# Binding a strand edge on a Streptococcus suis sensor histidine kinase

This site posed a mixed chemical problem: an exposed strand edge offering backbone hydrogen bonds, with nonpolar helix residues on one side and a sheet face rich in carboxylates on the other. The target was a sensor histidine kinase from Streptococcus suis, and its partner a 78-residue minibinder. All structures and binding outcomes were computed, and none was measured.

Target sequence: PAVKSLLSSKMLEAQKKGIAISVEVDAEIEPPDLELIEFITILSILLDNAIDAAEQCTNGNIVFAYFQEDDRKIVVVENTTVEDKVSTSHIFEYGHSTKGDNRGIGLANVKAILDSYPKFSISTNSNNHRFVQELVFIDEG

Starting binder: LPPLMNFIAYVVYGGKMKPFEMVVPRLDSKEEMIEEFKKYVKKFEELVKEIPGDDPDHVKTIVGHDEKRFYRRLKKLN

The predicted pose of the binder on its target:
Amino acid sequence: PAVKSLLSSKMLEAQKKGIAISVEVDAEIEPPDLELIEFITILSILLDNAIDAAEQCTNGNIVFAYFQEDDRKIVVVENTTVEDKVSTSHIFEYGHSTKGDNRGIGLANVKAILDSYPKFSISTNSNNHRFVQELVFIDEG
Amino acid sequence: LPPLMNFIAYVVYGGKMKPFEMVVPRLDSKEEMIEEFKKYVKKFEELVKEIPGDDPDHVKTIVGHDEKRFYRRLKKLN
Repeated sequence: PAVKSLLSSKMLEAQKKGIAISVEVDAEIEPPDLELIEFITILSILLDNAIDAAEQCTNGNIVFAYFQEDDRKIVVVENTTVEDKVSTSHIFEYGHSTKGDNRGIGLANVKAILDSYPKFSISTNSNNHRFVQELVFIDEG
Repeated sequence: LPPLMNFIAYVVYGGKMKPFEMVVPRLDSKEEMIEEFKKYVKKFEELVKEIPGDDPDHVKTIVGHDEKRFYRRLKKLN
């Protein structure tokens, strides 16, 4: 319910800004094994960054997918960027921002939360005017 | 048997998030499941055309992700 509410809010925000957004969620998927507020915080930060970047594009778009493969719960957030390739070397450092003020602390916070869990990770790729972040959650059981 | 794919796509229409359910059932042959997946892709492409600001590259990206997941799961069935 909280995740659905967050997604609904972000989809409507994107639509209002003229951003095409797709959300796909496995029908029976359970939340990952972390505090709900931490999960919501992570998703909110990633979606806000995606919206900020896509908003700068003429025909910006976002893809969000949340699905399970075997023991892995996976979130993919992919957005368009004005840049052909966004540097990923320093995006998790406090104070880093490619889009403006104060936004650089969000990804550092995501990294800090994930680092407190041994089997959770985030990976990032950028090419061809797209920025892709993939979260992998492996529950302790 | 649980379906091979069972997910909800969400679209925004009339200011509300509306669900669209996709199911590829577990069937006797891989060929039958591929046919069901192709029906899904056609329905999804029709749905996305209804969304303001539709972009062919966006649709292609979404279908690409769906296709990758479908074939990965299909391969696991032996």

Initially, the binder's first strand paired through Asn6, Ile8 and Tyr10 with target Ala27, Val25 and Val23. Its second helix crossed the sheet, presenting Arg69, Arg73 and Lys76 to the target's acids. Each binder mutant was compared with the baseline, the best design up to that point.

## A9V+V12I

A9V+V12I, placed in the starting design, favorably shifted predicted binding. On the first strand, Ala9 had only grazed target Val23 and Glu24, whereas Val9 packed against Glu24. Ile12 kept valine's contacts with target Met11 and Gln15 but lost Leu12. Valine's strand preference may have helped at position 9, though neither mutation was isolated. This mutant became the baseline.

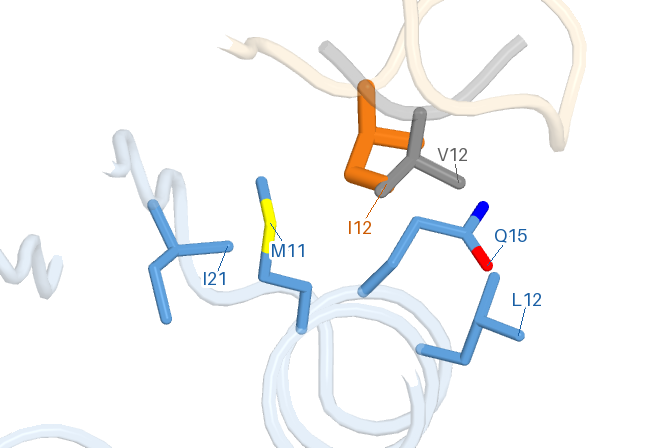
V12I (old side chain gray, new orange) with target Met11, Leu12, Gln15 and Ile21 (blue). Throughout, dashed lines are the polar contacts of just the one model drawn; the text goes by what most predictions agree on, which may be fewer bonds.

## D55P+K76E

In silico, the affinity of D55P+K76E declined relative to the baseline. Proline removed loop residue Asp55's hydrogen bond to target Asn61. On the helix, Glu76 replaced a salt bridge to target Asp70 with neighboring negative charges. Either loss could explain the decline, and both mutations were dropped.

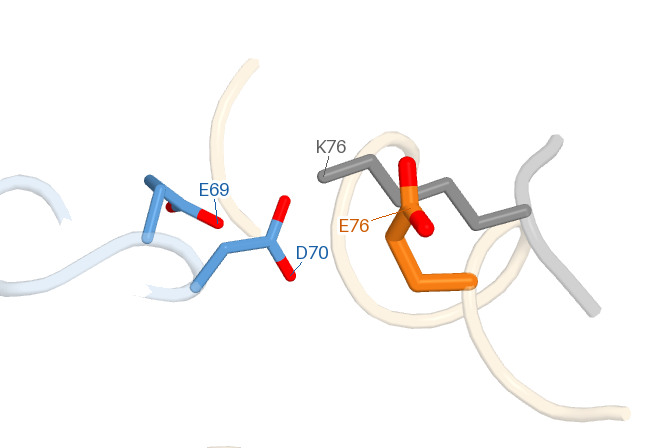
K76E with target Glu69 and Asp70.

## V9A+R73E

The computed verdict on V9A+R73E was a severely impaired binder, with no reliable placement. Helix residue Arg73 had bridged target Asp26 and Glu69 and hydrogen-bonded to the Gln68 backbone. Putting an acid there was the likelier cause, since the starting design had docked with Ala9. The baseline stood.

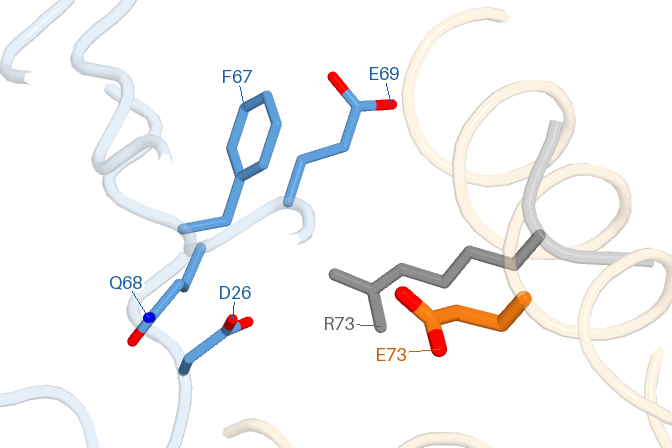
R73E with target Asp26, Phe67, Gln68 and Glu69.

## I12T+R72Y

With I12T+R72Y, the binder was predicted to rank far below the baseline, and its pose was uncertain. Threonine brought polarity where Ile12 had met target Met11 and Gln15, while tyrosine removed the charge that paired helix residue Arg72 with target Glu69. Either might have mattered, and neither was kept.

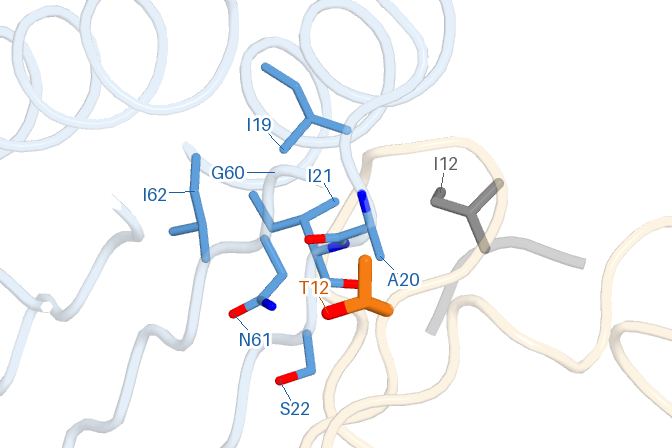
I12T, overlaid on the baseline pose, with target Ala20, Ile21 and Ser22.

## R73K

For predicted binding, R73K was highly detrimental and was discarded. No dependable complex emerged, although the charge was preserved. Arginine's broad guanidinium group could apparently engage target Asp26, Glu69 and the Gln68 backbone together in a way that lysine's single amine could not.

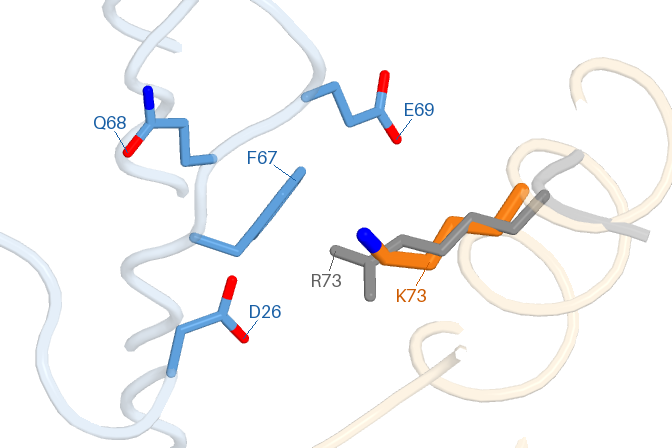
R73K with target Asp26, Phe67, Gln68 and Glu69.

## K76R

Taking on K76R brought a large loss of modelled binding. Lys76 had paired with target Asp70, which arginine could in principle also do. The mutant lacked a trustworthy pose, and the contacts did not explain why. Lysine stayed.

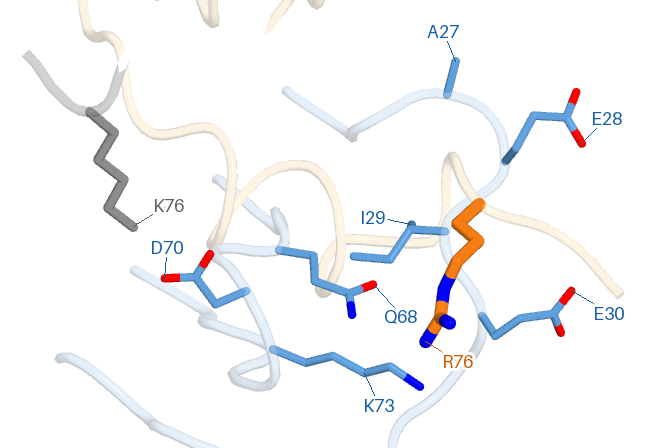
K76R, overlaid on the baseline pose, with target Ala27, Gln68 and Asp70.

## Y10L

Y10L shifted predicted binding sharply for the worse, leaving the docking unresolved. Tyr10's steady contact in the baseline was a backbone hydrogen bond to target Val23, which leucine could also supply. The ring may therefore have supported the strand's shape or the binder's fold. Tyrosine was retained.

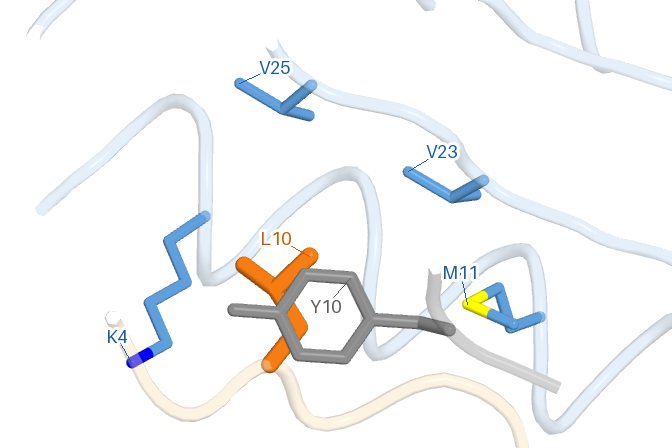
Y10L, overlaid on the baseline pose, with target Met11, Val23 and Val25.

## D57L+R69K

The computed affinity of D57L+R69K fell far below the baseline, with no credible pose. On the helix, Asp57 had only brushed target Asn61, whereas Arg69 had bridged target Glu24 and lain against Phe67. Lysine may have filled that double role poorly, but a cost from Leu57 could not be excluded. Both were dropped.

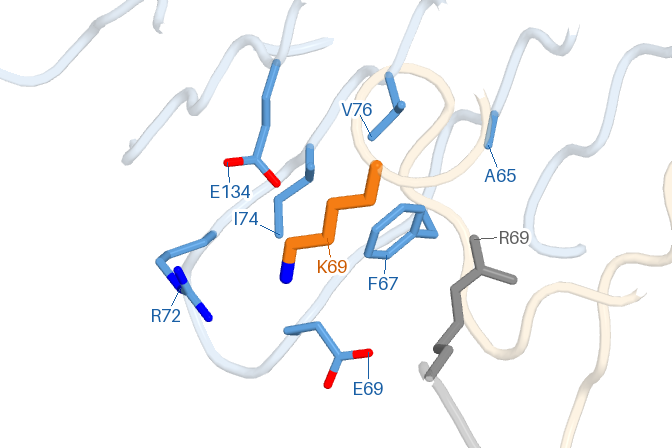
R69K, overlaid on the baseline pose, with target Ala65, Phe67 and Glu69.

## M17S+T61D

M17S+T61D was judged an impaired binder in the predictions. On the second strand, Ser17 gave up methionine's contact with target Met11. On the helix, Asp61 exchanged packing against target Val63 and Arg130 for a salt bridge to Arg130. The ion pair apparently did not repay the lost packing, and the baseline held.

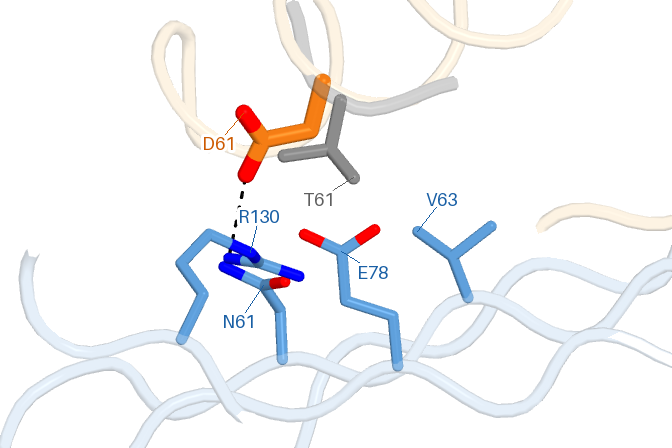
T61D with target Asn61, Val63, Glu78 and Arg130.

## N6S+R73K

With N6S+R73K, predicted binding ranked far below the baseline, and the binder could not be placed reliably. Asn6 had bonded to target Ala27 through its backbone, which serine preserves. R73K alone had been similarly damaging, so losing arginine's network seemed explanation enough. The pair was set aside.

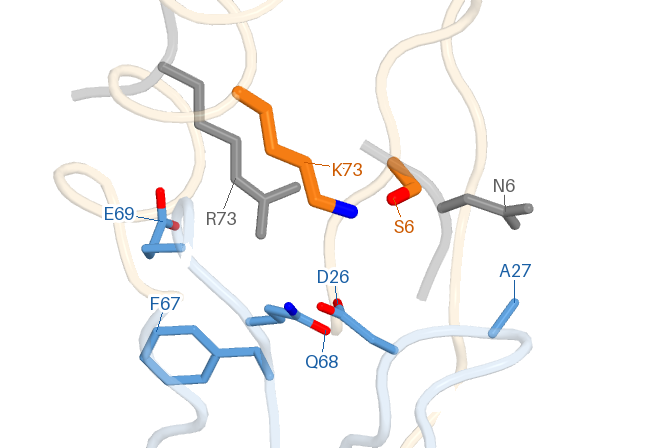
N6S+R73K, overlaid on the baseline pose, with target Asp26, Ala27, Gln68 and Glu69.

## T61N+R72K

For modelled binding, T61N+R72K was roughly neutral. Asn61 traded packing against target Val63 and Arg130 for a hydrogen bond to Glu78. Binder Lys72 lost the bridge to target Glu69 and approached the target's own Arg72, a like charge. Added packing by binder Ile8, Tyr10 and Ile12 may have compensated. The baseline was unchanged.

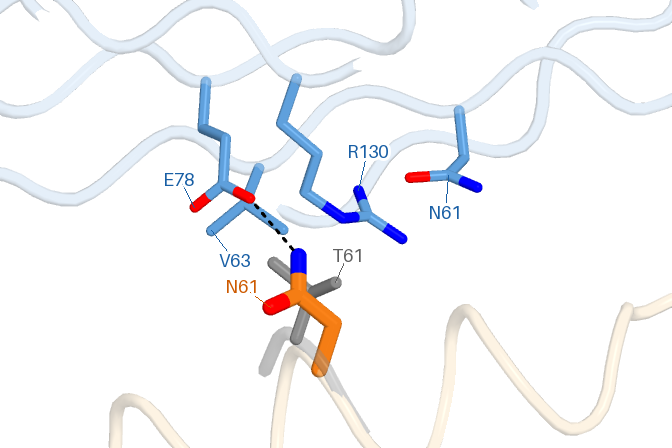
T61N with target Asn61, Val63, Glu78 and Arg130.

## V9A+R69E

Introducing V9A+R69E caused a large predicted loss of binding and left no convincing pose. Val9 and Arg69 had both contacted target Glu24. Alanine offered less packing, and glutamate presumably turned attraction into repulsion. Neither was carried forward.

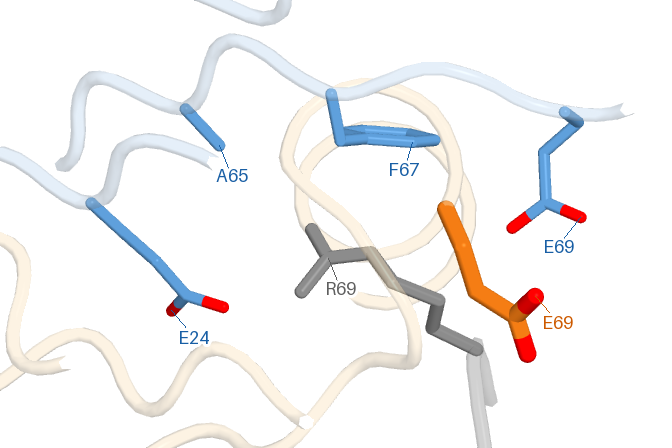
R69E, overlaid on the baseline pose, with target Glu24, Phe67 and Glu69.

## H58F+H65R

H58F+H65R shifted computed binding unfavorably. Both new helix residues reached target Val63, and Arg65 turned a hydrogen bond with target Glu78 into a salt bridge. However, Phe58 lost histidine's hydrogen bond to the target Ile62 backbone, and binder Phe7 lost contact with target Asp26. These losses may have outweighed the gains. Both histidines stayed.

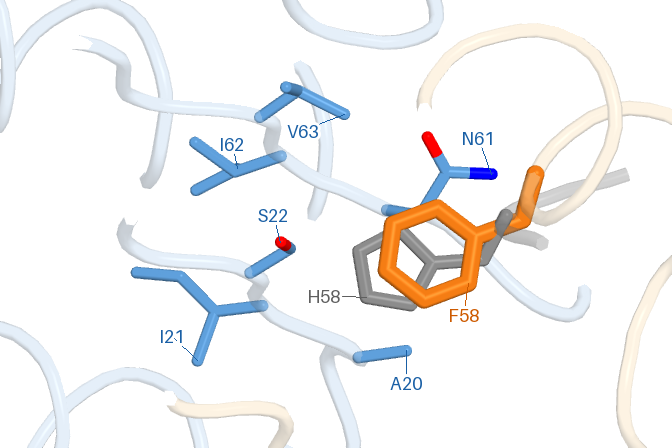
H58F with target Ala20, Ser22, Asn61, Ile62 and Val63.

## D66W

In silico, the affinity of D66W improved greatly over the baseline. Helix residue Asp66 had held a negative charge near target Glu24, and tryptophan instead hydrogen-bonded to that residue. Binder Val11, Gly15 and Asp55 gained contacts with target Ser22, Gln15 and Ala20, respectively, while Phe7 and Thr61 lost theirs with target Asp26 and Arg130. Replacing repulsion with a hydrogen bond probably helped, as may the indole's bulk. This became the baseline.

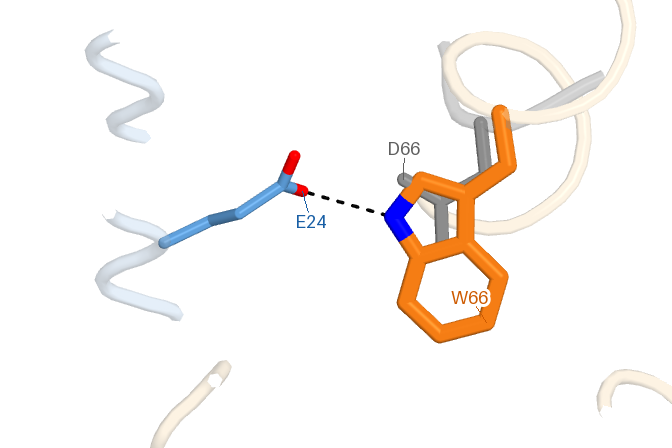
D66W with target Glu24.

## F7Y

With F7Y, the binder was predicted to rank below the baseline. On the first strand, Tyr7 kept the packing against target Glu24 and added Asp26, but binder Gly15 lost its hydrogen bond to target Gln15. The hydroxyl may have shifted how the strand sat. Phenylalanine remained.

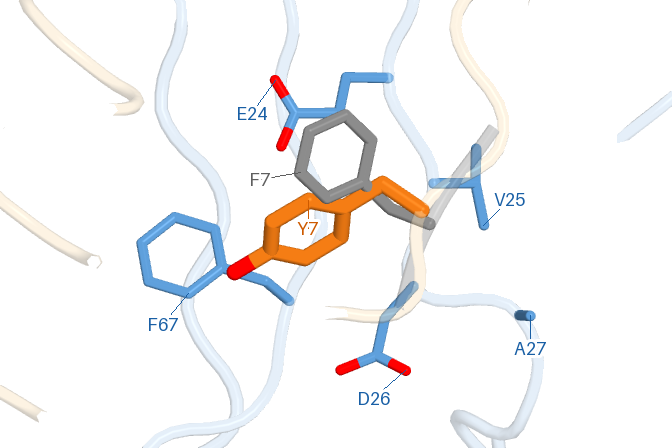
F7Y with target Glu24, Asp26 and Phe67.

## I12V+D54L

For predicted binding, I12V+D54L was beneficial. Val12 preserved isoleucine's packing against target Met11, Gln15 and Ile21, and its backbone bond to Ile21. In the loop, Leu54 skimmed target Ala20, where aspartate had made no lasting contact. Binder His58 gained a hydrogen bond to target Asn61, though Val11, Asp55 and His58 each lost some packing. The contacts did not clearly explain the gain. Both mutations entered the baseline.

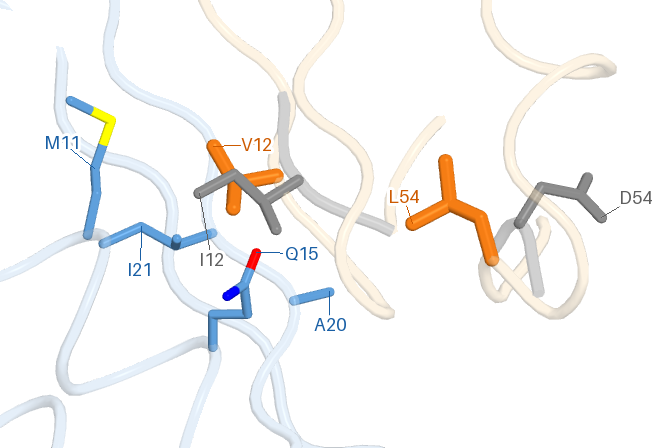
I12V+D54L with target Met11, Gln15, Ala20 and Ile21.

## V9F+H58I

Taking on V9F+H58I produced a large loss of modelled binding. Phe9 added contact with target Ser22, while Ile58 traded target Ala20 for Arg130 and lost the hydrogen bond to Asn61. Binder His65 and Arg72 also lost their polar links to target Glu78 and Glu69, suggesting a displaced helix. Neither mutation was kept.

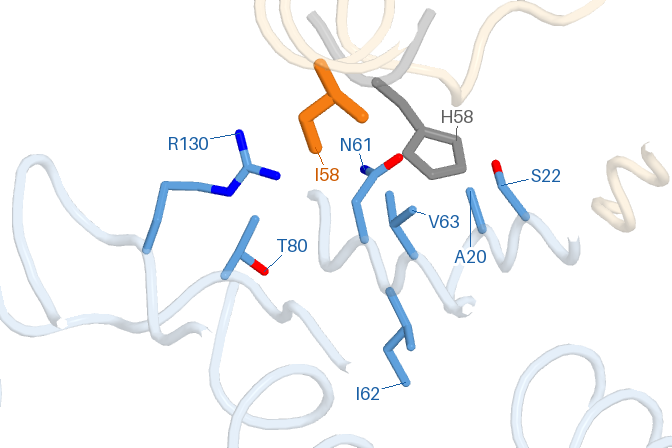
H58I with target Ala20, Ser22, Asn61 and Arg130.

## L1M+N6S

L1M+N6S left predicted binding about where it was. Neither N-terminal residue engaged the target steadily, and Ser6 kept the backbone hydrogen bond to target Ala27, consistent with a mainly backbone role. The baseline was retained.

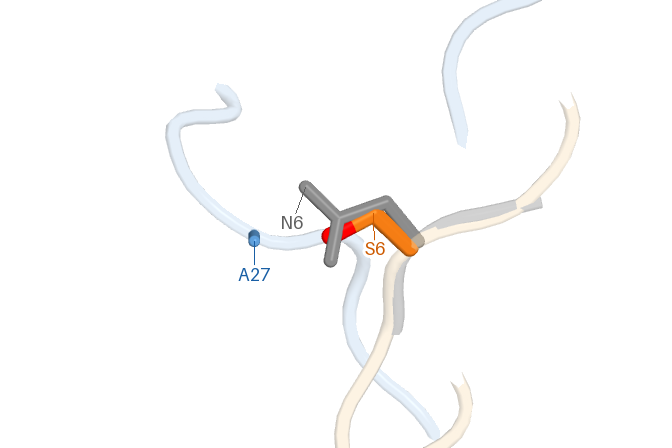
N6S with target Ala27.

## A9V+D54L+D66W

The best design overall carried A9V+D54L+D66W, with position 12 back at valine. Its predicted binding ranked far above the start, and its interface was modelled with confidence.

Final binder: LPPLMNFIVYVVYGGKMKPFEMVVPRLDSKEEMIEEFKKYVKKFEELVKEIPGLDPDHVKTIVGHWEKRFYRRLKKLN

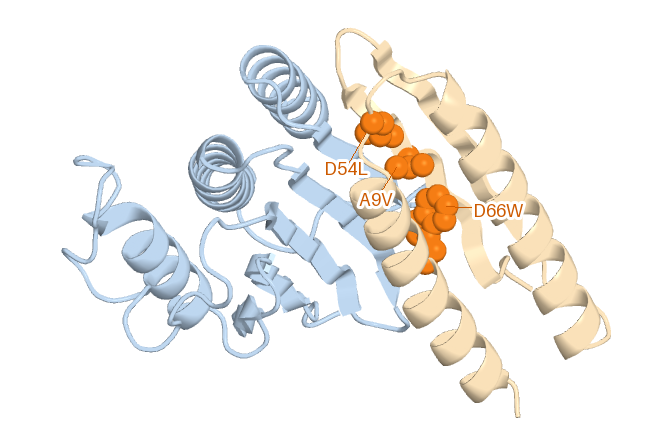
The final complex, with the target pale blue, the binder pale orange and the side chains changed by A9V+D54L+D66W as orange spheres.

The predictions favored a binder strand paired through positions 6, 8, 10 and 12 with target Ala27, Val25, Val23 and Ile21. Its preferred side chains were Phe7, Val9, Tyr10 and valine or isoleucine at 12, while position 6 accepted asparagine or serine. On the binder helix, they favored hydrogen-bonding histidines at 58 and 65, tryptophan at 66 facing target Glu24, and Arg69, Arg73, Lys76 and a basic residue at 72 along the target's acidic patch. Several of these preferences rested on double mutants.

They disfavored acids at binder positions 66, 69, 73 and 76, as well as mutants that traded His58's hydrogen bonding for nonpolar bulk. Even charge-preserving swaps at 73 and 76 were predicted to be very costly, so this site appeared to need the particular shape of each basic side chain as well as its charge.